The site on this target, a thioesterase domain-containing protein from Mycobacteriales, poses a mixed chemical problem. An exposed β-strand edge offers backbone hydrogen bonds, a neighbouring helix presents both greasy and charged side chains, and an arginine-rich tail lies alongside. Our 68-residue minibinder has to accommodate all three. Every structure and outcome here is computed, a model's judgement of the interface rather than a measurement.

The target sequence: MSRNHDHLGPTVVEVALRWGDMDLLGHINNVQIARLFEEARVRAMNAWFGDRRQGGMGLVVAHQEIEFTASLMYSVEPARCEVVVSRIGGKSFDFACRLIDAQGVTCALNETTVTAIDLGAGRAMELPAELREMLQARQGEPAPFRRRR

The starting binder: GRRIVIPIFYDEEENILEIDIYVSPDGGFFDDDDELISRTRFYLPPDFSREEAEEFAREMARELARVF

Here is the predicted structure of the unmutated complex.
């Protein structure tokens, strides 16, 4: 029996490359790659959870890892960022992202731990059940970093 | 205003950089009262020199700090 619909595949976010983000060699500056991942995560969350966001809850980045695997050349064509959920905890979850140029080359990898915050209480809160269910549908493999510590 | 502290750790042998952001409570002193609010680790390109890693660290710390 096949379970081929238990998880949705990666969410693919197209991220525009900005001419002003180039270094003198025509590569997108590695510092700007963090902003591309940030944009991709925000747009993925909006696509997944949009109108069902719970008021009074904030999502904050507690931890990030980024690996630069190849230079990302400027292009008028957008890069693609594949986004999955790699871990779901009680009060936090992880994104795993892969940044891919127009030629299909993986240029960078990212994992980001996000913690839910009760904005009124100013402290971490349990992930609401509805959010947890949506994150579960988006689970995929963690980023294949060159061995982490 | 609040004040942020950004310690940077560089493992040159593994070419791994870590940038942490702490917030100092209103009162102005750096000490054990600072709170860690984010930690970012980078696996730099294997051929980055120490000089390239240091320049990246400076620029990246500035970028990460822009939202605080």
């Amino acid at each position: 029996m096949s379970r081929n619909h238990d998880h949705l595949g990666p969410t693919v976010v197209e991220v525009a490359l900005r001419w002003g983000d180039m270094d003198l060699l025509g590569h997108i500056n590695n510092v700007q790659i963090a902003r591309l991942f940030e944009e991709a995560r925000v747009r993925a969350m909006n696509a997944w959870f949009g109108d069902r966001r719970q008021g009074g809850m904030g999502l904050v980045v507690a931890h990030q890892e980024i690996e630069f695997t190849a230079s990302l050349m400027y292009s008028v064509e957008p890069a693609r960022c594949e986004v999955v959920v790699s871990r779901i905890g009680g009060k936090s979850f992880d994104f795993a992202c892969r940044l891919i140029d127009a030629q299909g080359v993986t240029c960078a990898l990212n994992e980001t731990t996000v913690t839910a915050i009760d904005l009124g209480a100013g402290r971490a809160m349990e992930l609401p059940a509805e959010l947890r269910e949506m994150l579960q549908a988006r689970q995929g493999e963690p980023a294949p970093f060159r061995r982490r510590r | 205003g609040r004040r942020i502290v950004i310690p940077i750790f560089y493992d040159e042998e593994e070419n791994i950089l870590e940038i942490d952001i702490y917030v100092s409570p209103d009162g102005g002193f750096f000490d054990d009262d600072d709170e860690l609010i984010s930690r970012t680790r980078f696996y730099l390109p294997p051929d980055f020199s120490r000089e390239e890693a240091e320049e990246f660290a400076r620029e990246m710390a500035r970028e990460l700090a822009r939202v605080f």

The binder lays its fourth strand along target residues Ala62 to Phe68 and rests its helix against target Asn30 to Glu38. Each round mutates the best binder so far, which I call the reference.

When Phe42→Ile/Tyr43→Ala is introduced into the starting binder, predicted binding declines. Both positions lie on the pairing strand. Ile42 still touches target Ile66 and Phe68, as the phenylalanine does. Ala43 keeps only Glu67 of the tyrosine's packing partners, losing target Glu65, Phe145 and Arg146, and its backbone bond to Phe68 goes too. The missing ring is the likelier culprit, though the two mutations are not separated.

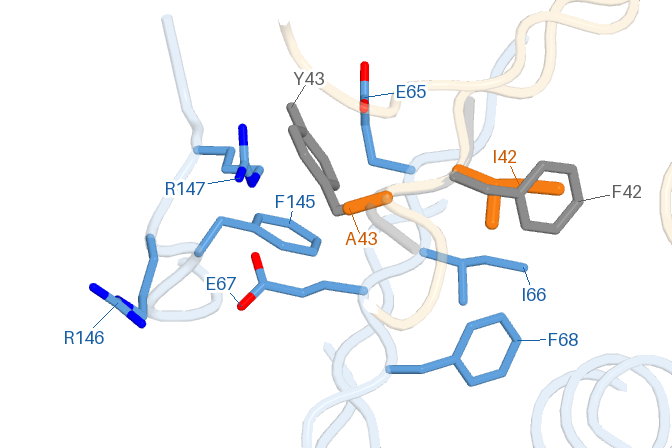
Phe42→Ile/Tyr43→Ala near target Glu65 to Phe68 and Phe145 to Arg147, with old side chains gray, new ones orange and target residues blue. Each close-up shows one of several predicted models, with close polar atoms joined by dashes; the discussion ignores those that don't recur across predictions.

If Ser38→Tyr/Phe56→Asp is applied, binding is predicted to fall steeply, and no reliable pose emerges. The binder's Phe56 normally reaches from the helix to target Asn30, Val31 and Phe68, and burying a carboxylate in that largely nonpolar patch should be costly. On the strand, Ser38 only grazes target Val61 and Ala62, and we cannot tell whether a tyrosine fits.

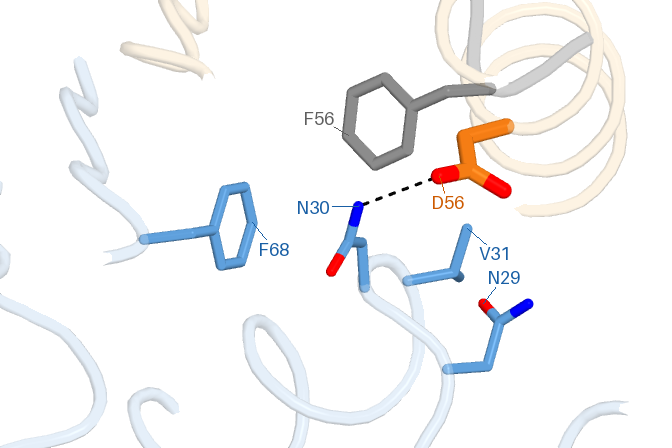
Phe56→Asp with target Asn29, Asn30, Val31 and Phe68.

One would expect the Glu14→Arg/Ser38→Leu/Phe48→Met variant to bind more tightly than the reference. Leu38 now packs against target Val61 and Ala62, putting hydrocarbon against hydrocarbon where serine hardly reaches. The loop mutations change little: Arg14 retains the backbone hydrogen bond to target Arg146, and Met48 brushes target Asn30 just as phenylalanine does. Leucine is the natural explanation, but it is not tested alone. All three carry forward into the new reference.

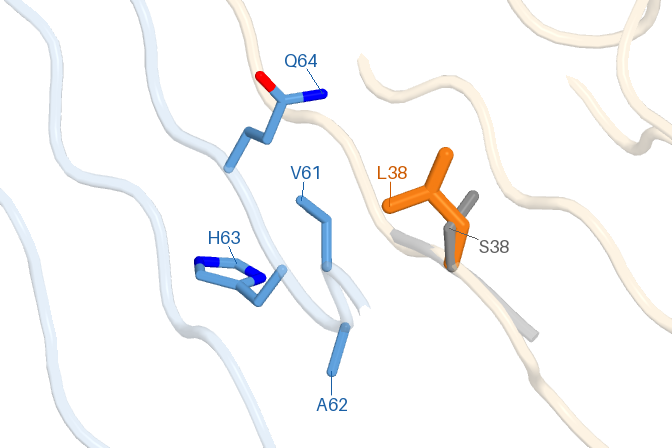
Ser38→Leu beside target Val61 to Gln64.

Grafting Thr40→Ser/Glu63→Asp onto the reference improves its predicted grip. On the strand, Ser40 keeps the threonine's packing on target Gln64 and adds a hydrogen bond to it. On the helix, Glu63 has by now lost its starting salt bridge and touches only target Val31, whereas the shorter Asp63 both packs and pairs its charge with target Arg35. The tail contacts also move from target Arg146 to Arg147 and Arg148. Either polar gain could be responsible, and both mutations join the reference.

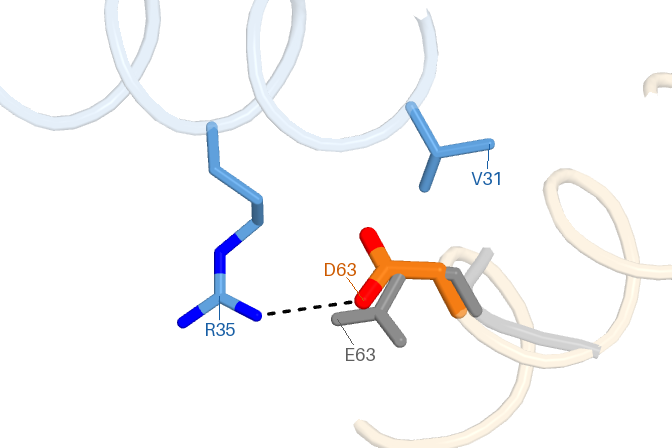
Glu63→Asp with target Val31 and Arg35.

When Glu18→Arg/Ser49→Thr/Leu64→Asp is introduced, modelled binding drops sharply. Binder positions 18 and 49 make no lasting target contact before or after, and the helix residue Leu64 loses only a glancing one with target Gln64. Yet the pose shifts, and the binder's Leu38 leaves target Val61 and Ala62. Perhaps a charge at 64 disturbs the binder's own packing, which would make the damage indirect.

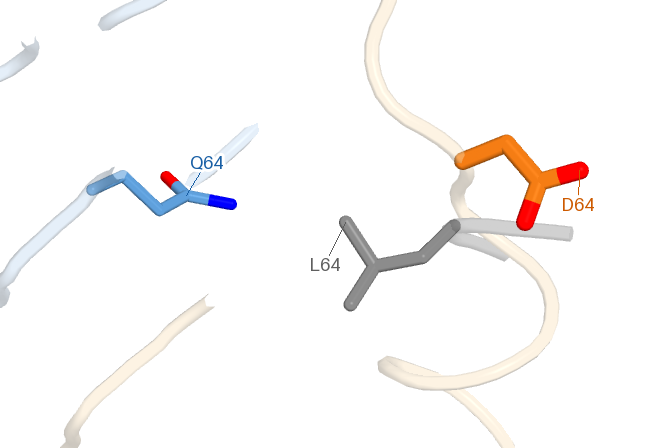
Leu64→Asp near target Gln64.

If Tyr43→Pro/Glu52→Gly/Asp63→Gly is applied, predicted binding goes far down, with no dependable placement of the binder. Tyr43 in the reference hydrogen-bonds to target Glu65, packs between strand and tail, and pairs its backbone with target Ile66 and Phe68. Proline has neither the aromatic ring nor an amide hydrogen. Gly63 also forfeits the salt bridge to target Arg35, and although Glu52 lies off the interface, two new glycines may weaken the helix.

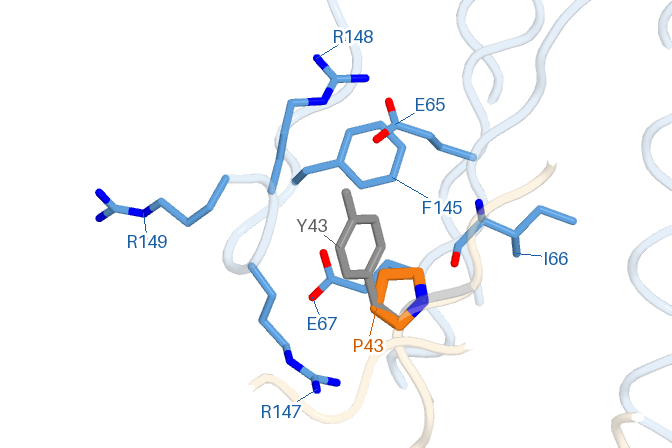
Tyr43→Pro, laid onto the reference pose, with target Glu65 to Glu67, Phe145 and Arg147 to Arg149.

One would expect Ile21→Val/Leu64→Asp to bind more weakly than the reference. Position 21, on the binder's third strand, has no steady target contact, and Asp64 skims target Gln64 much as leucine does. The losses lie elsewhere, including the salt bridge from binder Arg41 to target Glu65 and the packing of binder Asp63 on target Val31. Both variants carrying Asp64 fare worse, which suggests that leucine helps support the binding surface.

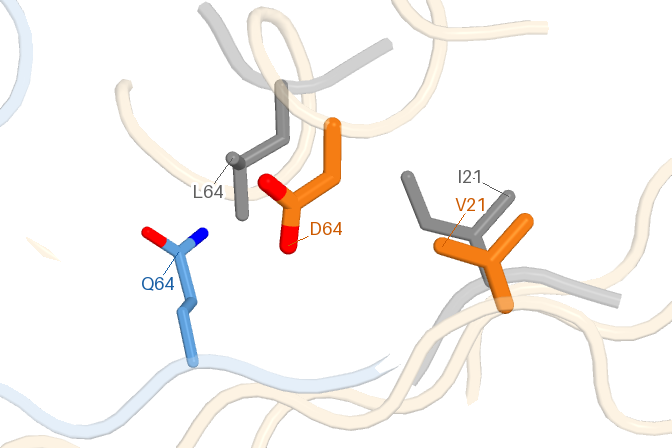
Ile21→Val/Leu64→Asp, with target Gln64.

Grafting on Phe42→Leu/Leu44→Phe/Arg66→Leu greatly loosens the predicted grip and leaves the pose unresolved. In the reference, Phe42 covers target Ile66 and Phe68, while the loop residue Leu44 touches Phe68 and makes a backbone hydrogen bond with target Arg147. Exchanging ring and branched chain keeps the pair hydrophobic but may spoil its shape. The helix residue Arg66, which lies against target Arg35 despite their like charges, changes too, so the blame cannot be placed.

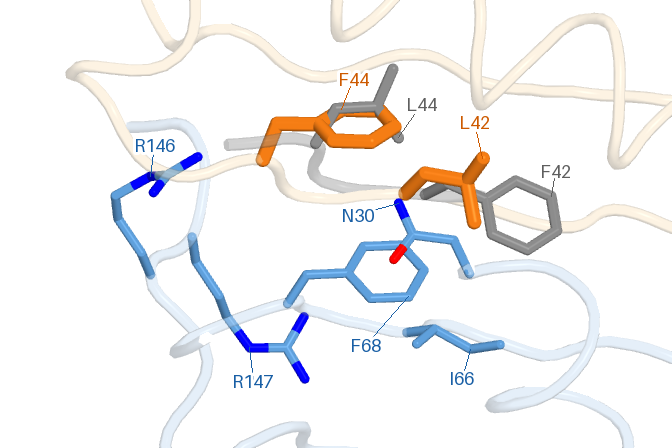
Phe42→Leu/Leu44→Phe with target Asn30, Ile66, Phe68, Arg146 and Arg147.

When Arg50→Pro/Val67→Gln is introduced, predicted binding holds about steady. Neither of these helix positions has a persistent target contact in the reference. Pro50 still has none, and Gln67 just reaches target Glu38, while binder Arg66 stops packing on target Arg35. These look like peripheral adjustments, and the mutations are not kept.

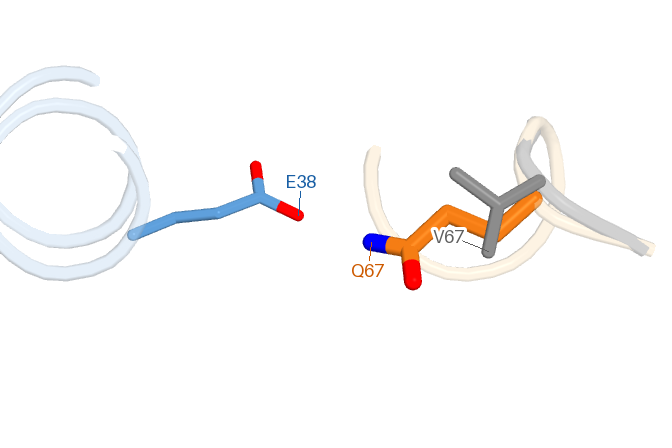
Val67→Gln near target Glu38.

If Phe42→Pro/Tyr43→Leu is applied, binding is expected to fall a long way. The binder adopts a different pose, in which Pro42 only grazes target Asn30 and Phe68. Leu43 lies on target Phe68, Thr69 and Ala70, without the tyrosine's backbone pairing or tail contacts. Proline suits a β-strand poorly, and removing both aromatic rings probably takes away much of what holds the strand in register.

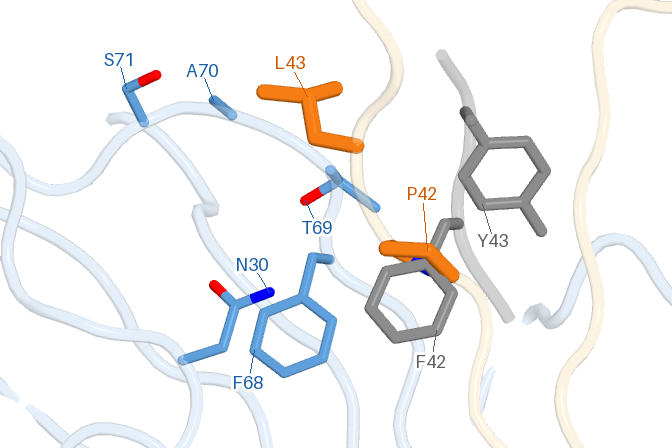
Phe42→Pro/Tyr43→Leu, with the reference binder laid onto the new pose, near target Asn30 and Phe68 to Ser71.

One would expect Leu44→Trp/Pro45→Trp to bind much more weakly. Both original loop residues pack on target Phe68. Trp44 preserves that contact, and Trp45 gains a backbone bond to Phe68 and packing on target Thr69 and Arg147. However, binder positions 14 and 44 lose their hydrogen bonds to Arg147, and binder Tyr43 loses target Arg148. The two indoles seem to make their new contacts at the expense of the existing hold on the tail.

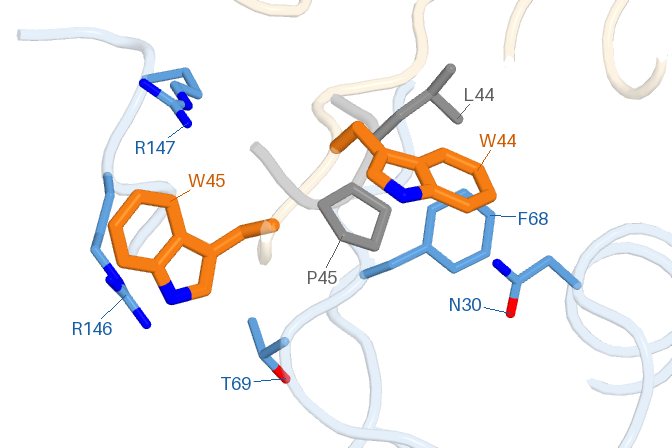
Leu44→Trp/Pro45→Trp with target Asn30, Phe68, Thr69, Arg146 and Arg147.

Grafting on Asn15→Trp/Arg41→Asn loosens the modelled grip considerably. Asn41 maintains the strand's backbone bonds to target Gln64 and Ile66, but a short neutral amide cannot reproduce the arginine's salt bridge to target Glu65. On the third strand, Trp15 gives up the asparagine's faint contact with target Arg147, and binder Tyr43 loses both Arg147 and Phe145. Backbone pairing alone appears insufficient once charge pairing and tail packing go.

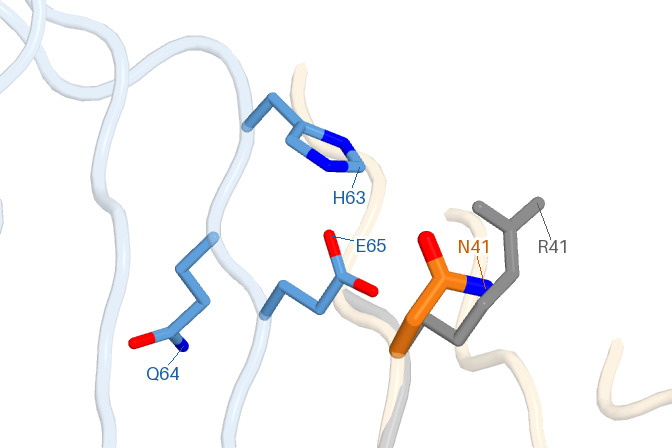
Arg41→Asn with target His63, Gln64 and Glu65.

When Arg39→Glu/Phe42→Val is introduced, predicted binding declines steeply. Glu39 keeps the backbone bonds to target Ala62 and Gln64, and it packs on and hydrogen-bonds to target His63, so it shows no obvious defect. The smaller Val42 reaches target Phe68 but no longer Ile66, and binder Leu44 comes off Phe68. I suspect an underfilled hydrophobic patch, though the charge reversal may contribute.

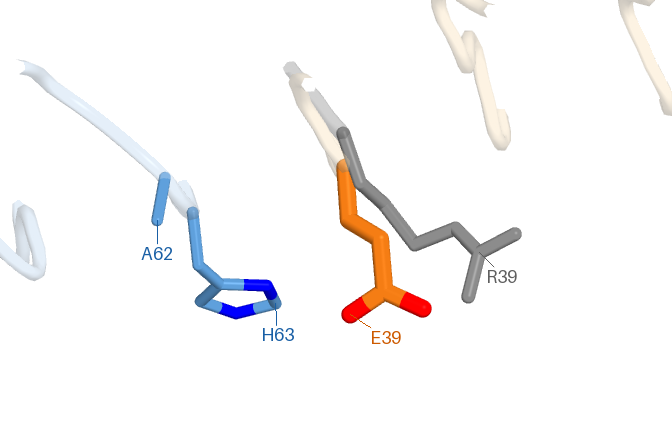
Arg39→Glu with target Ala62 and His63.

If Pro45→Trp/Asp63→Ile is applied, binding is predicted to go down. Trp45 extends the proline's contact with target Phe68 across Thr69, Ala70 and Ser71. Ile63 still packs on target Val31 but gives up both the packing and the salt bridge with Arg35. The extra surface may not repay the lost charge pair, or the tryptophan may itself be a liability.

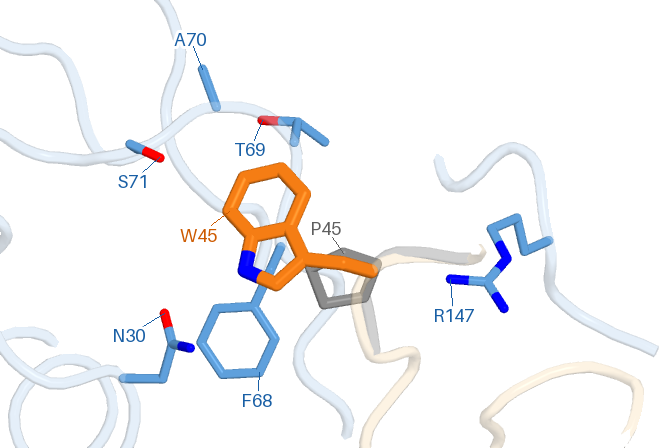
Pro45→Trp with target Asn30, Phe68 to Ser71 and Arg147.

One would expect Leu44→Phe/Phe56→Trp to bind far less tightly. Trp56 touches the same target residues as the phenylalanine, Asn30, Val31 and Phe68, and Phe44 still meets Phe68. But binder Pro45 loses that ring, and binder positions 14 and 44 no longer hydrogen-bond to target Arg147. Enlarging two side chains around one aromatic residue plausibly crowds the loop out of place.

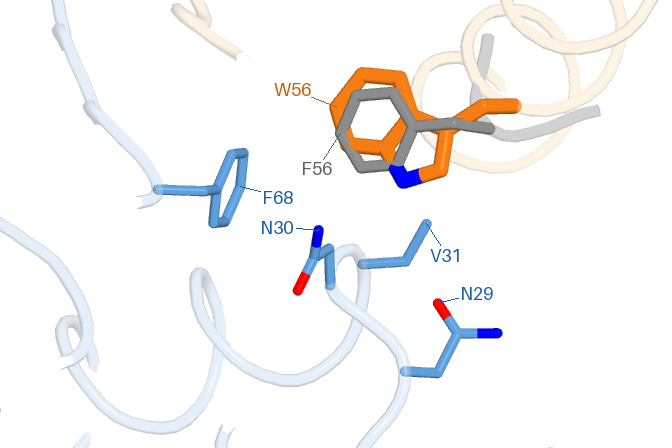
Phe56→Trp with target Asn29, Asn30, Val31 and Phe68.

Grafting on Leu44→Glu/Arg66→Tyr markedly weakens the predicted grip. Glu44 forms a salt bridge with target Arg147 but abandons Phe68, and Tyr66 trades the contact with target Arg35 for a slight one with Leu59. The pose shifts, pulling binder Phe56 off target Phe68 and binder Asp63 off target Val31. A new charge pair with the tail seems poor compensation for this lost packing.

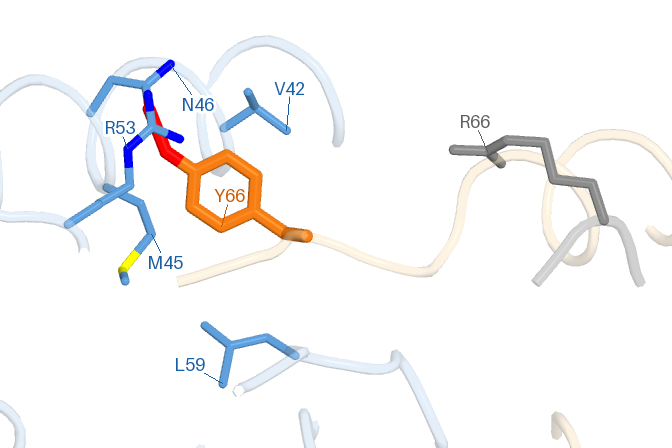
Arg66→Tyr, with the reference binder laid onto the new pose, near target Val42, Met45, Asn46, Arg53 and Leu59.

When Arg3→Pro/Ile37→Leu is introduced, predicted binding is essentially unchanged. Position 3, on the first strand, stays clear of the target, and Leu37 skirts target Val61 and Ala62 as lightly as isoleucine does. Binder Arg14 gains a hydrogen bond to the backbone of target Arg147, without evident benefit, and the reference stands.

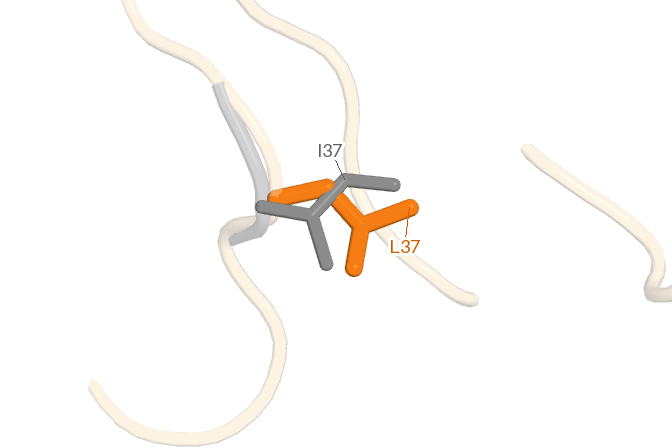
Ile37→Leu, with no target residue close enough to be drawn.

The best design is therefore the one from round four, carrying Glu14→Arg/Ser38→Leu/Thr40→Ser/Phe48→Met/Glu63→Asp. Its interface is modelled with confidence, and it is predicted to bind far better than the starting binder.

Its sequence: GRRIVIPIFYDEERNILEIDIYVSPDGGFFDDDDELILRSRFYLPPDMSREEAEEFAREMARDLARVF

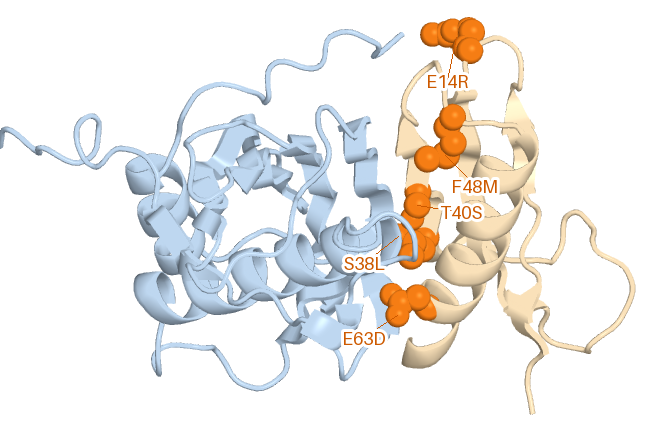
The whole final complex, with the target pale blue, the binder pale orange and side chains that differ from the start as orange spheres.

For this target, the predictions favor a strand that pairs through binder positions 39, 41 and 43, with side chains matched to the surface it crosses. That means leucine at 38 for target Val61 and Ala62, a small hydroxyl at 40 for Gln64, and a positive charge at 41 for Glu65. They favor phenylalanine at 42 over target Ile66 and Phe68, and tyrosine at 43 between the target's strand and tail. Around target Phe68 they prefer the existing fit of binder Leu44, Pro45 and Phe56. The binder helix should offer a nonpolar Met60 to target Val31 and Ala34, and a short acid at 63 to Arg35.

Since the mutations always come in groups, these individual preferences remain inferences. On that footing, the predictions argue against proline in the middle of the pairing strand, smaller side chains at binder positions 42 and 43, extra bulk at 44, 45 and 56, and carboxylates in place of the hydrophobic residues at 44, 56 and 64.